The target was a helix-turn-helix domain-containing protein from Staphylococcaceae, and the sequence used may represent just one domain of it.

Target sequence: MKEIDETLIYVGKRLKDNREKLMYSQDEVSRRTNIPRIYISKIENGKLKEVKFKVLFKLCDFYRIKLSKILDEINL

The starting binder, an 85-residue minibinder: PSAEERRLRRQIEAIYRELKAFYERNKGMIAQEGLDLDDFEDWFGAAEGAIRYGASADHSEIILDELRRLRREGEEAVEEAKREQ

This is the structural model for those sequences.
């Protein structure tokens, strides 16, 4: 269970990096994906203990990246 | 707003009203059990915005799910706190 928390922290950081690289604000992503801005903020800062995979997939789709690629970076 | 959006808004209003009252009565015990009060306050803010200004169905479903999670966790925390007394 500690491993899942570390995974979510890493995924959140990578999602933040991708948003910033594309020059999107959290508000803009929220408007375009229909994900509440606060959820995006909590995901990016690793503050969620439960994260819906559908939300992670929506963000990855929006940034045109693959969640599987990010998870491969973690070596498990 | 669509019929689905109106229905979800009403559901958010109902759970928000109940959960806010529960939270205000019990936030001492909720914090005692290690839950993050800012998590509650953050989602209350989101719920208030959706109630006041509306939100898409997808946006509203996420808010509703998170309020339900907070209700579940808050109720469990209060039960645990009472057993410790």
């Amino acid at each position: 269970m500690k491993e899942i928390d570390e995974t979510l922290i890493y995924v959140g950081k990578r999602l933040k990096d991708n948003r910033e690289k594309l020059m999107y604000s959290q508000d803009e992503v929220s408007r375009r994906t229909n994900i509440p801005r606060i959820y995006i903020s909590k995901i990016e800062n690793g503050k969620l203990k439960e994260v819906k995979f559908k939300v992670l997939f929506k963000l990855c789709d929006f940034y045109r990246i693959k969640l599987s690629k990010i998870l491969d970076e973690i070596n498990l | 707003p669509s019929a689905e959006e109106r229905r979800l808004r009403r559901q958010i209003e109902a759970i928000y009203r109940e959960l806010k009252a529960f939270y205000e009565r019990n936030k001492g015990m909720i914090a005692q059990e290690g839950l993050d009060l800012d998590d509650f306050e953050d989602w209350f803010g989101a719920a208030e915005g959706a109630i006041r200004y509306g939100a898409s169905a997808d946006h509203s479903e996420i808010i509703l799910d998170e309020l339900r999670r907070l209700r579940r966790e808050g109720e469990e925390a209060v039960e645990e706190a009472k057993r410790e007394q």

The site on the target ran from Thr33 through a loop of Asn34, Ile35 and Pro36 to the helical Ile38, Tyr39 and Lys42. It also took in loop residues Leu48, Lys49, Glu50 and Lys52, and helical Lys54, Val55 and Lys58, making a surface of nonpolar side chains and many lysines. All structures and outcomes here came from prediction, and binding was never measured.

In the starting binder, helix 2 placed Trp43 against the target's Pro36, Ile38, Tyr39 and Lys42, while helix 3 set Ile62 against Ile35, Pro36 and Tyr39. Binder residues Ser56 and His59 hydrogen-bonded to the target's Asn34, and Asp39, Asp42, Asp58 and Asp65 formed salt bridges with target lysines. Each mutant was built on and compared with the incumbent, the best design up to that point.

## Mutant 1

Ile63→Tyr ranked worse than the starting design, which remained the incumbent. The isoleucine, on binder helix 3, had only grazed the target's Pro36, and with tyrosine there was no reliable binding pose. A larger ring may have been hard to accommodate, but so faint a contact explained little.

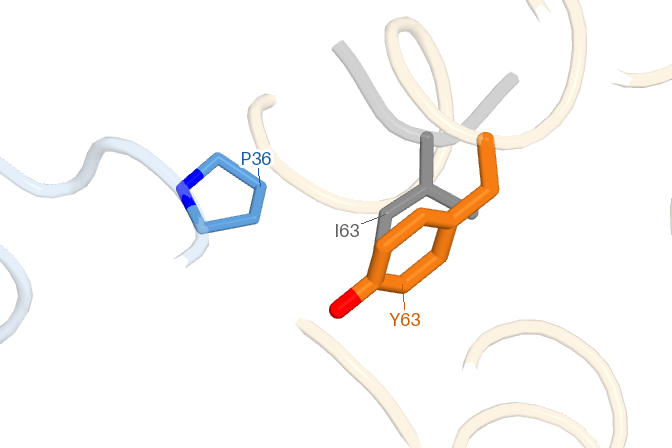
Ile63→Tyr beside the target's Pro36, with the old side chain in gray, the new one in orange and target residues in blue. These views use one predicted model apiece and draw its polar contacts as dashes; the text counts only contacts that most of the models share.

## Mutant 2

Ala46→Glu, Ser56→Ala, Ala57→Val and Asp58→Ile together scored above the incumbent and were carried forward. On binder helix 2, Glu46 rested on the target's Ile38, which alanine had hardly reached. In the binder's loop, Ala56 packed against target Asn34 in place of serine's hydrogen bond. On helix 3, Ile58 exchanged a salt bridge to target Lys58 for packing on Asn34 and Lys54, while position 57 stayed out of steady contact.

Elsewhere, binder Glu61 paired with target Lys54 and binder Glu66 met Tyr39. The binder lost the Asp42 salt bridge, the His59 backbone hydrogen bond and the packing of Asp65. Added packing may have outweighed the lost polar contacts, though no single replacement could be credited.

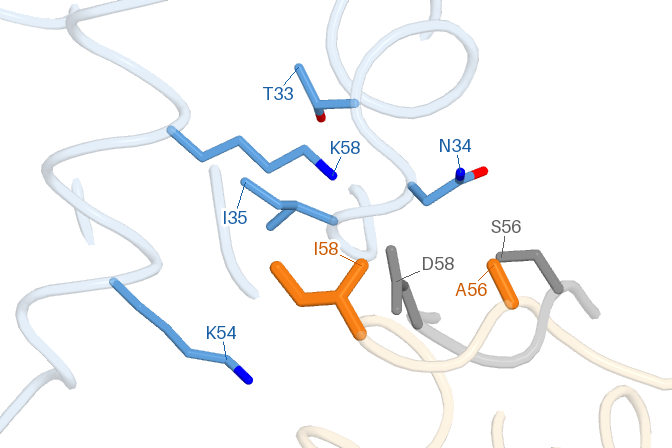
Asp58→Ile and Ser56→Ala, shown with the target's Thr33, Asn34, Ile35, Lys54 and Lys58.

## Mutant 3

With His59→Ala alone, the design ranked better and became the incumbent. Both side chains on binder helix 3 packed against the target's Pro36. Since that contact survived, the inference was that a methyl group sufficed and let the helix sit more comfortably against the proline than a bulky, polar ring did.

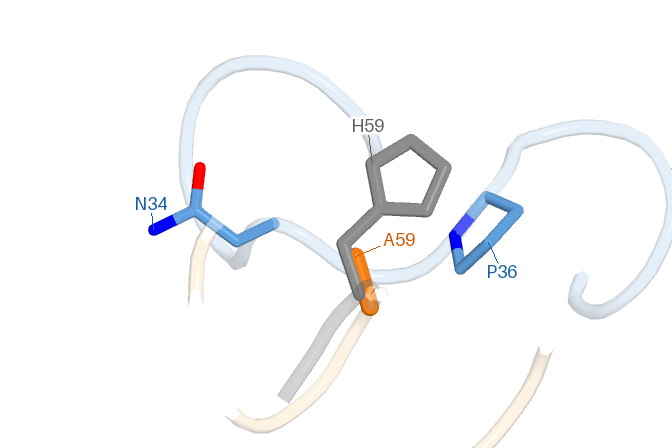
His59→Ala next to the target's Asn34 and Pro36.

## Mutant 4

The combination of Glu46→Asp, Ala56→Ile, Ala59→Glu and Ile62→Gly scored far below the incumbent and was dropped. No dependable pose emerged. The original binder residues had contacted the target's Ile38, Asn34 and Pro36, with Ile62 spanning Pro36, Tyr39 and Val55. Glycine removed that nonpolar side chain and tends to weaken helices, making it one plausible cause among the four.

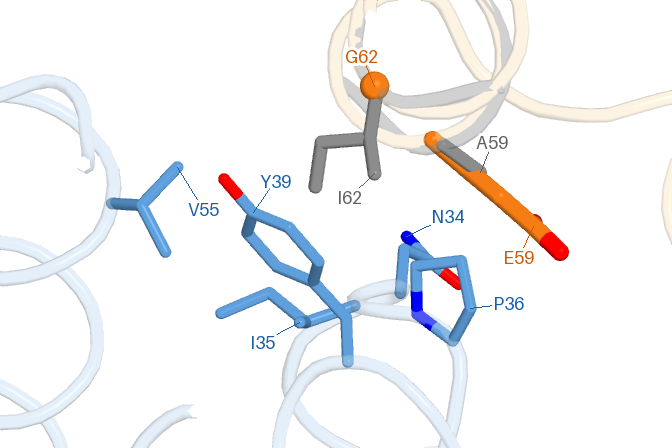
Ile62→Gly and Ala59→Glu laid onto the earlier design's pose, with the target's Asn34, Ile35, Pro36, Tyr39 and Val55.

## Mutant 5

Ile62→Phe ranked far worse, and the incumbent stood. Isoleucine had fitted against the target's Pro36, Tyr39 and Val55, whereas phenylalanine left the binder without a convincing placement. Both are hydrophobic, so this spot appeared to select for size and shape as well as nonpolar character.

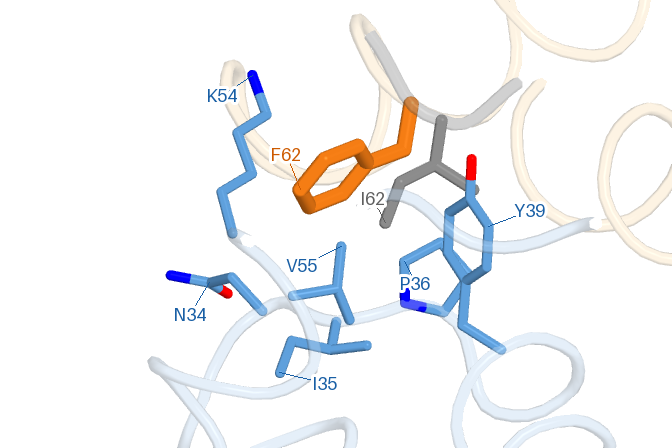
Ile62→Phe among the target's Asn34, Ile35, Pro36, Tyr39, Lys54 and Val55.

## Mutant 6

Ala3→Glu, Asn26→Tyr, Trp43→Tyr and Ala59→Glu gave a mutant that scored far below the incumbent and was not kept. The two helix 1 positions had no lasting target contact before or after. Binder Tyr43 held on to the target's Ile38 but lost tryptophan's contacts with Pro36 and Tyr39, and Glu59 put a charge against the nonpolar Pro36. Binder Asp42 gained packing on Ile38, while Arg69 came near the like-charged target Lys42. The charge on the proline and the repulsion could each have contributed.

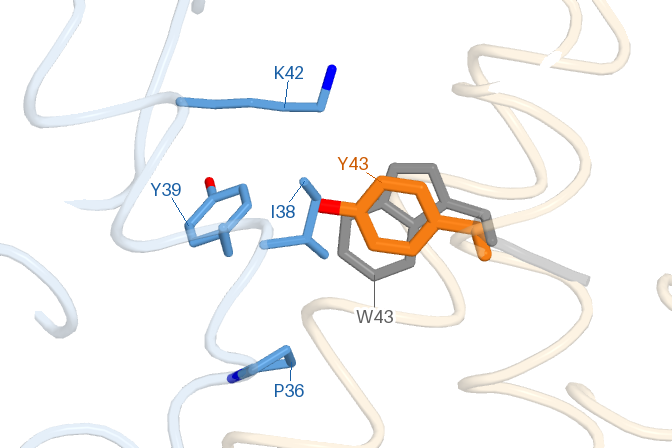
Trp43→Tyr facing the target's Pro36, Ile38, Tyr39 and Lys42.

## Mutant 7

Ile58→Thr, Ala59→Ile, Glu61→Val and Glu66→Asp, all on binder helix 3, ranked far worse and were discarded. The pose became uncertain. In the incumbent, Ile58 had leaned on the target's Asn34 and Lys58, Ala59 on Pro36 and Glu66 on Tyr39, while Glu61 paired with Lys54. Valine could not form that salt bridge, and isoleucine may have crowded the proline, but the effects could not be separated.

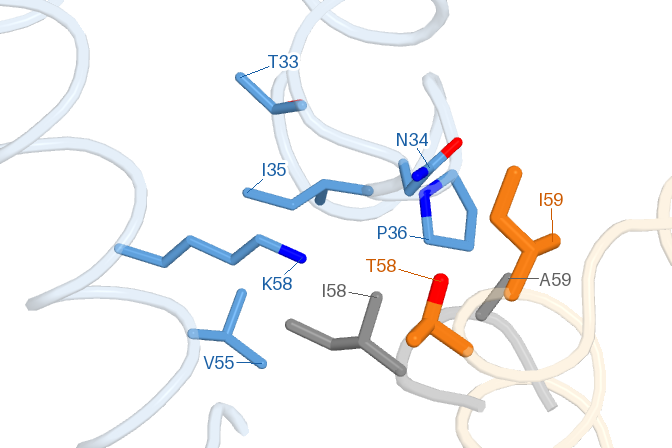
Ile58→Thr and Ala59→Ile with the target's Thr33, Asn34, Ile35, Pro36, Val55 and Lys58.

## Mutant 8

Trp43→Leu with Tyr53→Asn scored above the incumbent and took its place. Both lay on binder helix 2, where position 53 made no steady target contact either way. Tryptophan had covered the target's Pro36, Ile38 and Tyr39, yet leucine only brushed Tyr39. Its neighbors engaged more closely: binder Asp42 packed on Ile38 and regained its salt bridge with target Lys42, and Glu46 reached Tyr39, although Ile62 left Pro36. Removing the large ring may have let the helix settle differently, but a contribution from Asn53 could not be excluded.

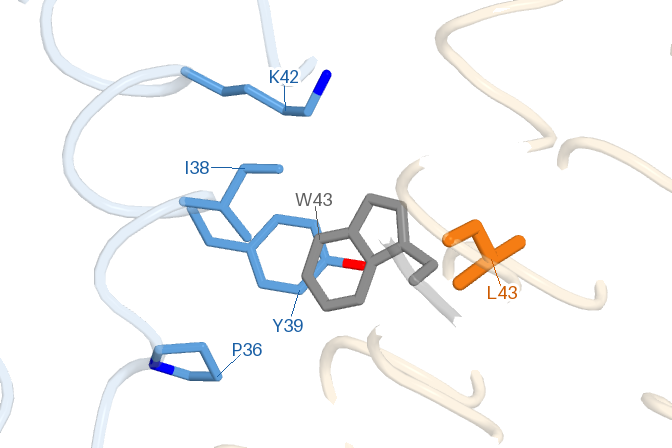
Trp43→Leu opposite the target's Pro36, Ile38, Tyr39 and Lys42.

## Mutant 9

The set Arg9→Lys, Leu43→Trp, Ile58→Asp and Ala59→Gln ranked far worse, leaving the incumbent unchanged. Binder position 9 stayed clear of the target. Trp43 again covered the target's Pro36, Ile38 and Tyr39, and Gln59 touched Asn34 as well as Pro36. Binder Asp58 recovered its salt bridge with target Lys58 but gave up isoleucine's packing on Asn34, Ile35, Val55 and Lys58.

Binder Glu46 shifted from Tyr39 to Pro36 and hydrogen-bonded to the Ile38 backbone, Ile62 moved from Val55 to Pro36, and Glu61 lost its pairing with Lys54. The new contacts apparently did not compensate for the weaker hold around target Val55.

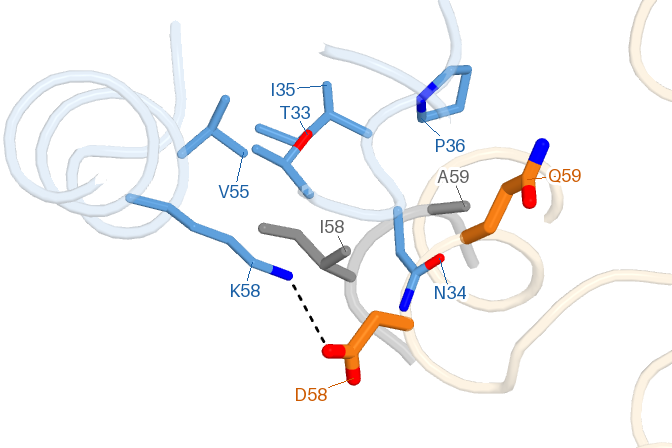
Ile58→Asp and Ala59→Gln near the target's Thr33, Asn34, Ile35, Pro36, Val55 and Lys58.

## Mutant 10

Ala14→Arg, Ala56→Gly, Ala59→Glu and Ile62→Arg scored far below the incumbent and were set aside. The binder had no trustworthy pose. Its Ala14 had been outside the interface, but Ala56 had touched the target's Asn34, Ala59 its Pro36, and Ile62 its Tyr39 and Val55. Charges at two nonpolar contacts were a likely burden, as was losing the methyl group at position 56.

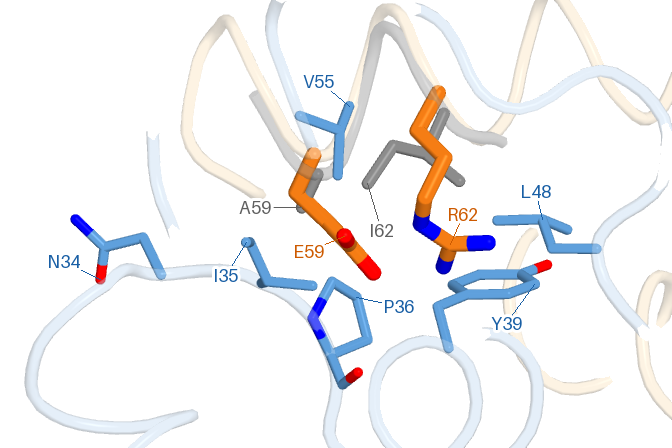
Ile62→Arg and Ala59→Glu laid onto the earlier design's pose, with the target's Asn34, Ile35, Pro36, Tyr39, Leu48 and Val55.

## Mutant 11

On its own, Ala56→Ser ranked far worse and was rejected. The binder's loop alanine had packed on the target's Asn34, and adding a hydroxyl left no well-defined pose. Serine had hydrogen-bonded to that same asparagine in the starting design, so its effect seemed to depend on context. The remodelled interface may have offered the hydroxyl no suitable partner.

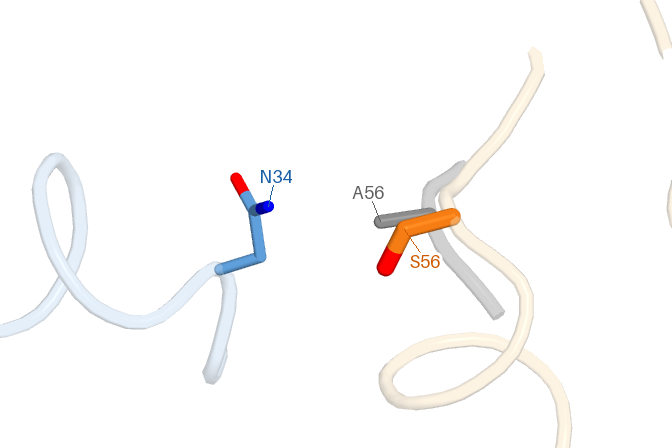
Ala56→Ser laid onto the earlier design's pose, beside the target's Asn34.

## Mutant 12

The incumbent was retained after Ile58→Arg, Ala59→Val, Asp65→Glu and Arg72→Glu scored far below it. No reliable complex was predicted. Binder Ile58 and Ala59 had packed around the target's Asn34 to Pro36 loop, while Asp65 and Arg72 had paired with target Lys52 and Glu50. Arginine at 58 would lie near target Lys58 and glutamate at 72 near Glu50, so repulsion was plausible at either end.

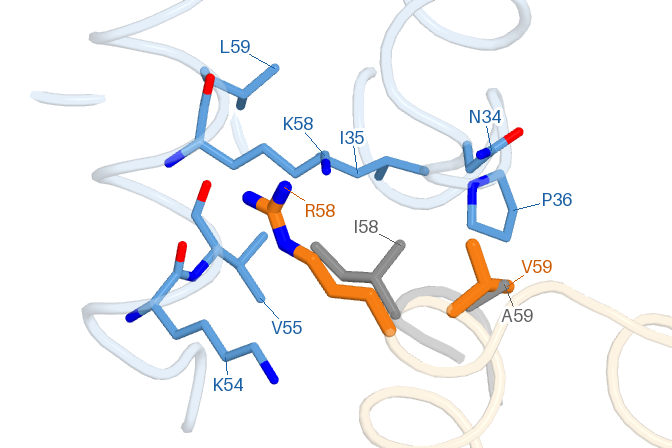
Ile58→Arg and Ala59→Val laid onto the earlier design's pose, with the target's Asn34, Ile35, Pro36, Lys54, Val55, Lys58 and Leu59.

## Mutant 13

Arg69→Glu and Arg72→Asn ranked far worse as a pair, and neither was adopted. On binder helix 3, Arg69 had packed on the target's Glu50 despite the nearby positive Lys49, and Arg72 had formed a salt bridge with Glu50. Without them the pose was unresolved. Any relief of repulsion from Lys49 seemed to matter less than keeping positive partners for Glu50.

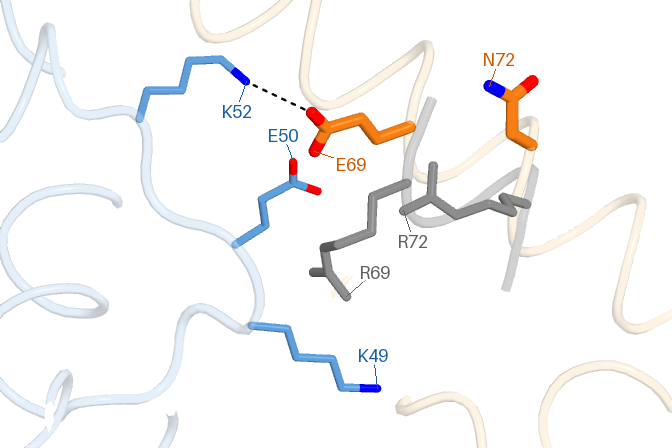
Arg69→Glu and Arg72→Asn alongside the target's Lys49, Glu50 and Lys52.

## Mutant 14

A mutant carrying Asp42→Glu, Ile62→Lys, Asp65→Asn and Glu73→Gln scored far below the incumbent and went no further. It lacked a credible pose. Binder Asp42, Asp65 and Glu73 had paired with the target's Lys42, Lys52 and Lys49, respectively, and the new amides removed the charge from the latter two. Lysine also replaced the isoleucine resting on target Tyr39 and Val55. A more positive binder probably suited this lysine-rich surface poorly.

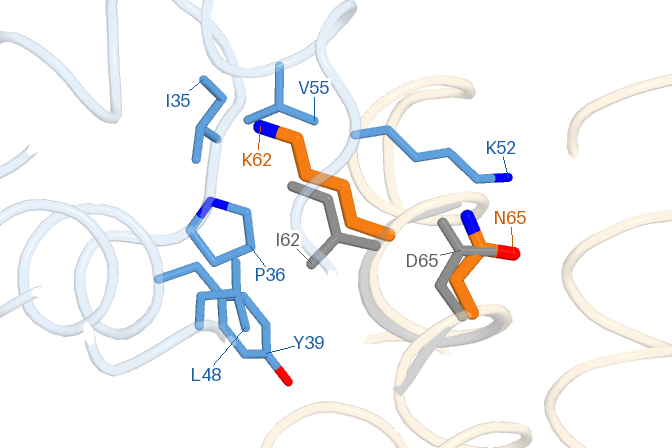
Ile62→Lys and Asp65→Asn laid onto the earlier design's pose, with the target's Ile35, Pro36, Tyr39, Leu48, Lys52 and Val55.

## Mutant 15

Leu43→Ala, Glu46→Tyr, Ile58→Phe and Glu73→Ser together ranked far worse, so the incumbent stayed. The binder's placement became uncertain. Aromatic rings replaced Glu46, which had lain on the target's Ile38 and Tyr39, and Ile58, which had nestled by Ile35 and Val55, and either might have been too bulky. Ser73 could not keep the salt bridge with target Lys49, and Ala43 offered less reach toward Tyr39.

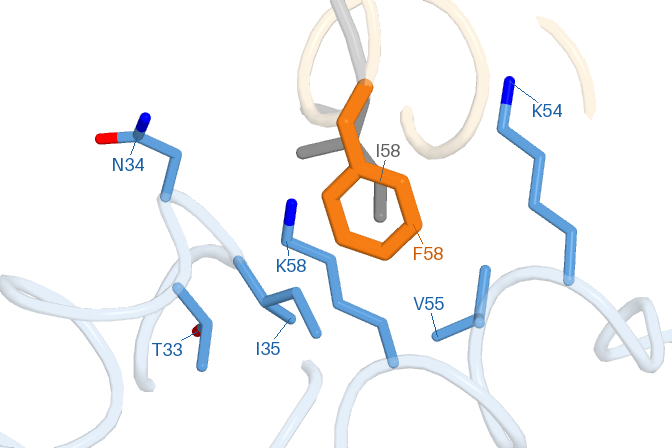
Ile58→Phe laid onto the earlier design's pose, with the target's Thr33, Asn34, Ile35, Lys54, Val55 and Lys58.

## Mutant 16

Ala3→Glu, Asn53→Glu, Ala59→Ser and Arg72→Glu scored far below the incumbent and were not carried forward. No firm pose was found. Binder positions 3 and 53 had made no steady contact, which pointed tentatively to the others. Ser59 brought a hydroxyl to the target's Pro36, and Glu72 would have turned the attraction to target Glu50 into repulsion.

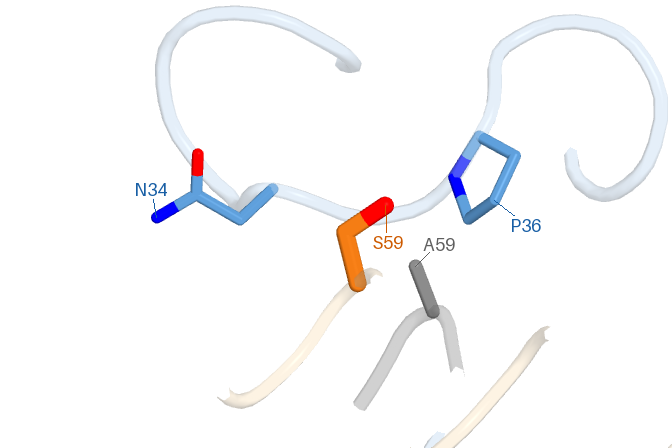
Ala59→Ser by the target's Asn34 and Pro36.

## Mutant 17

Leu43→Asp ranked far worse, and leucine was kept. It had only skimmed the target's Tyr39, yet aspartate left no convincing pose, a larger effect than the contact explained. A charge may have been costly in this nonpolar setting next to the binder's own Asp42, or it may have destabilized helix 2.

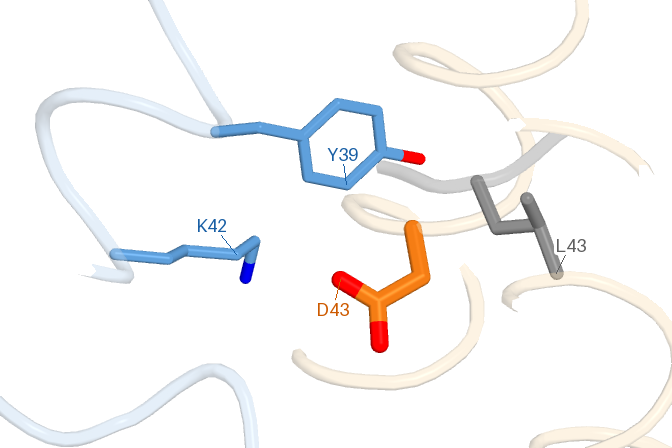
Leu43→Asp laid onto the earlier design's pose, near the target's Tyr39 and Lys42.

## The final design

The best design was mutant 8, which ranked far better than the start and had a confidently predicted interface. It carried Trp43→Leu, Ala46→Glu, Tyr53→Asn, Ser56→Ala, Ala57→Val, Asp58→Ile and His59→Ala.

Final sequence: PSAEERRLRRQIEAIYRELKAFYERNKGMIAQEGLDLDDFEDLFGEAEGAIRNGAAVIASEIILDELRRLRREGEEAVEEAKREQ

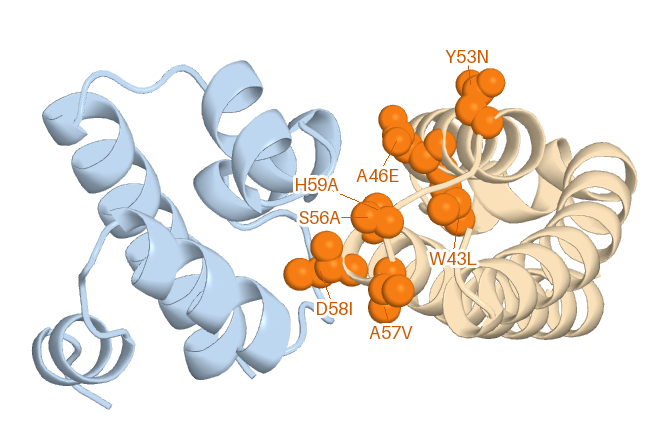
The whole final complex, with the target in pale blue, the binder in pale orange and side chains that differ from the start as orange spheres.

## What the predictions favored

The predictions favored compact, nonpolar binder side chains at the center: Ala56 on the target's Asn34, Ala59 on Pro36, Ile58 against Asn34, Ile35, Val55 and Lys58, and Ile62 on Tyr39 and Val55. Single replacements supported Ala56, Ala59 and Ile62, along with leucine over aspartate at 43, whereas the evidence for Ile58 came from combinations. Binder Glu46 added packing on target Ile38 and Tyr39, and Glu66 on Tyr39 and Leu48.

Around that center, the favored design matched the target's charges. Binder Asp39 and Asp42 paired with target Lys42, Glu61 with Lys54, Asp65 with Lys52 and Glu73 with Lys49, while Arg69 and Arg72 met Glu50. None of these was tested alone.

The clearest things to avoid were phenylalanine at binder position 62, tyrosine at 63, histidine at 59, aspartate at 43 and, in the remodelled interface, serine at 56. Mutants that put charges at 58, 59 or 62, or removed Arg72, also ranked far worse, though always alongside other replacements.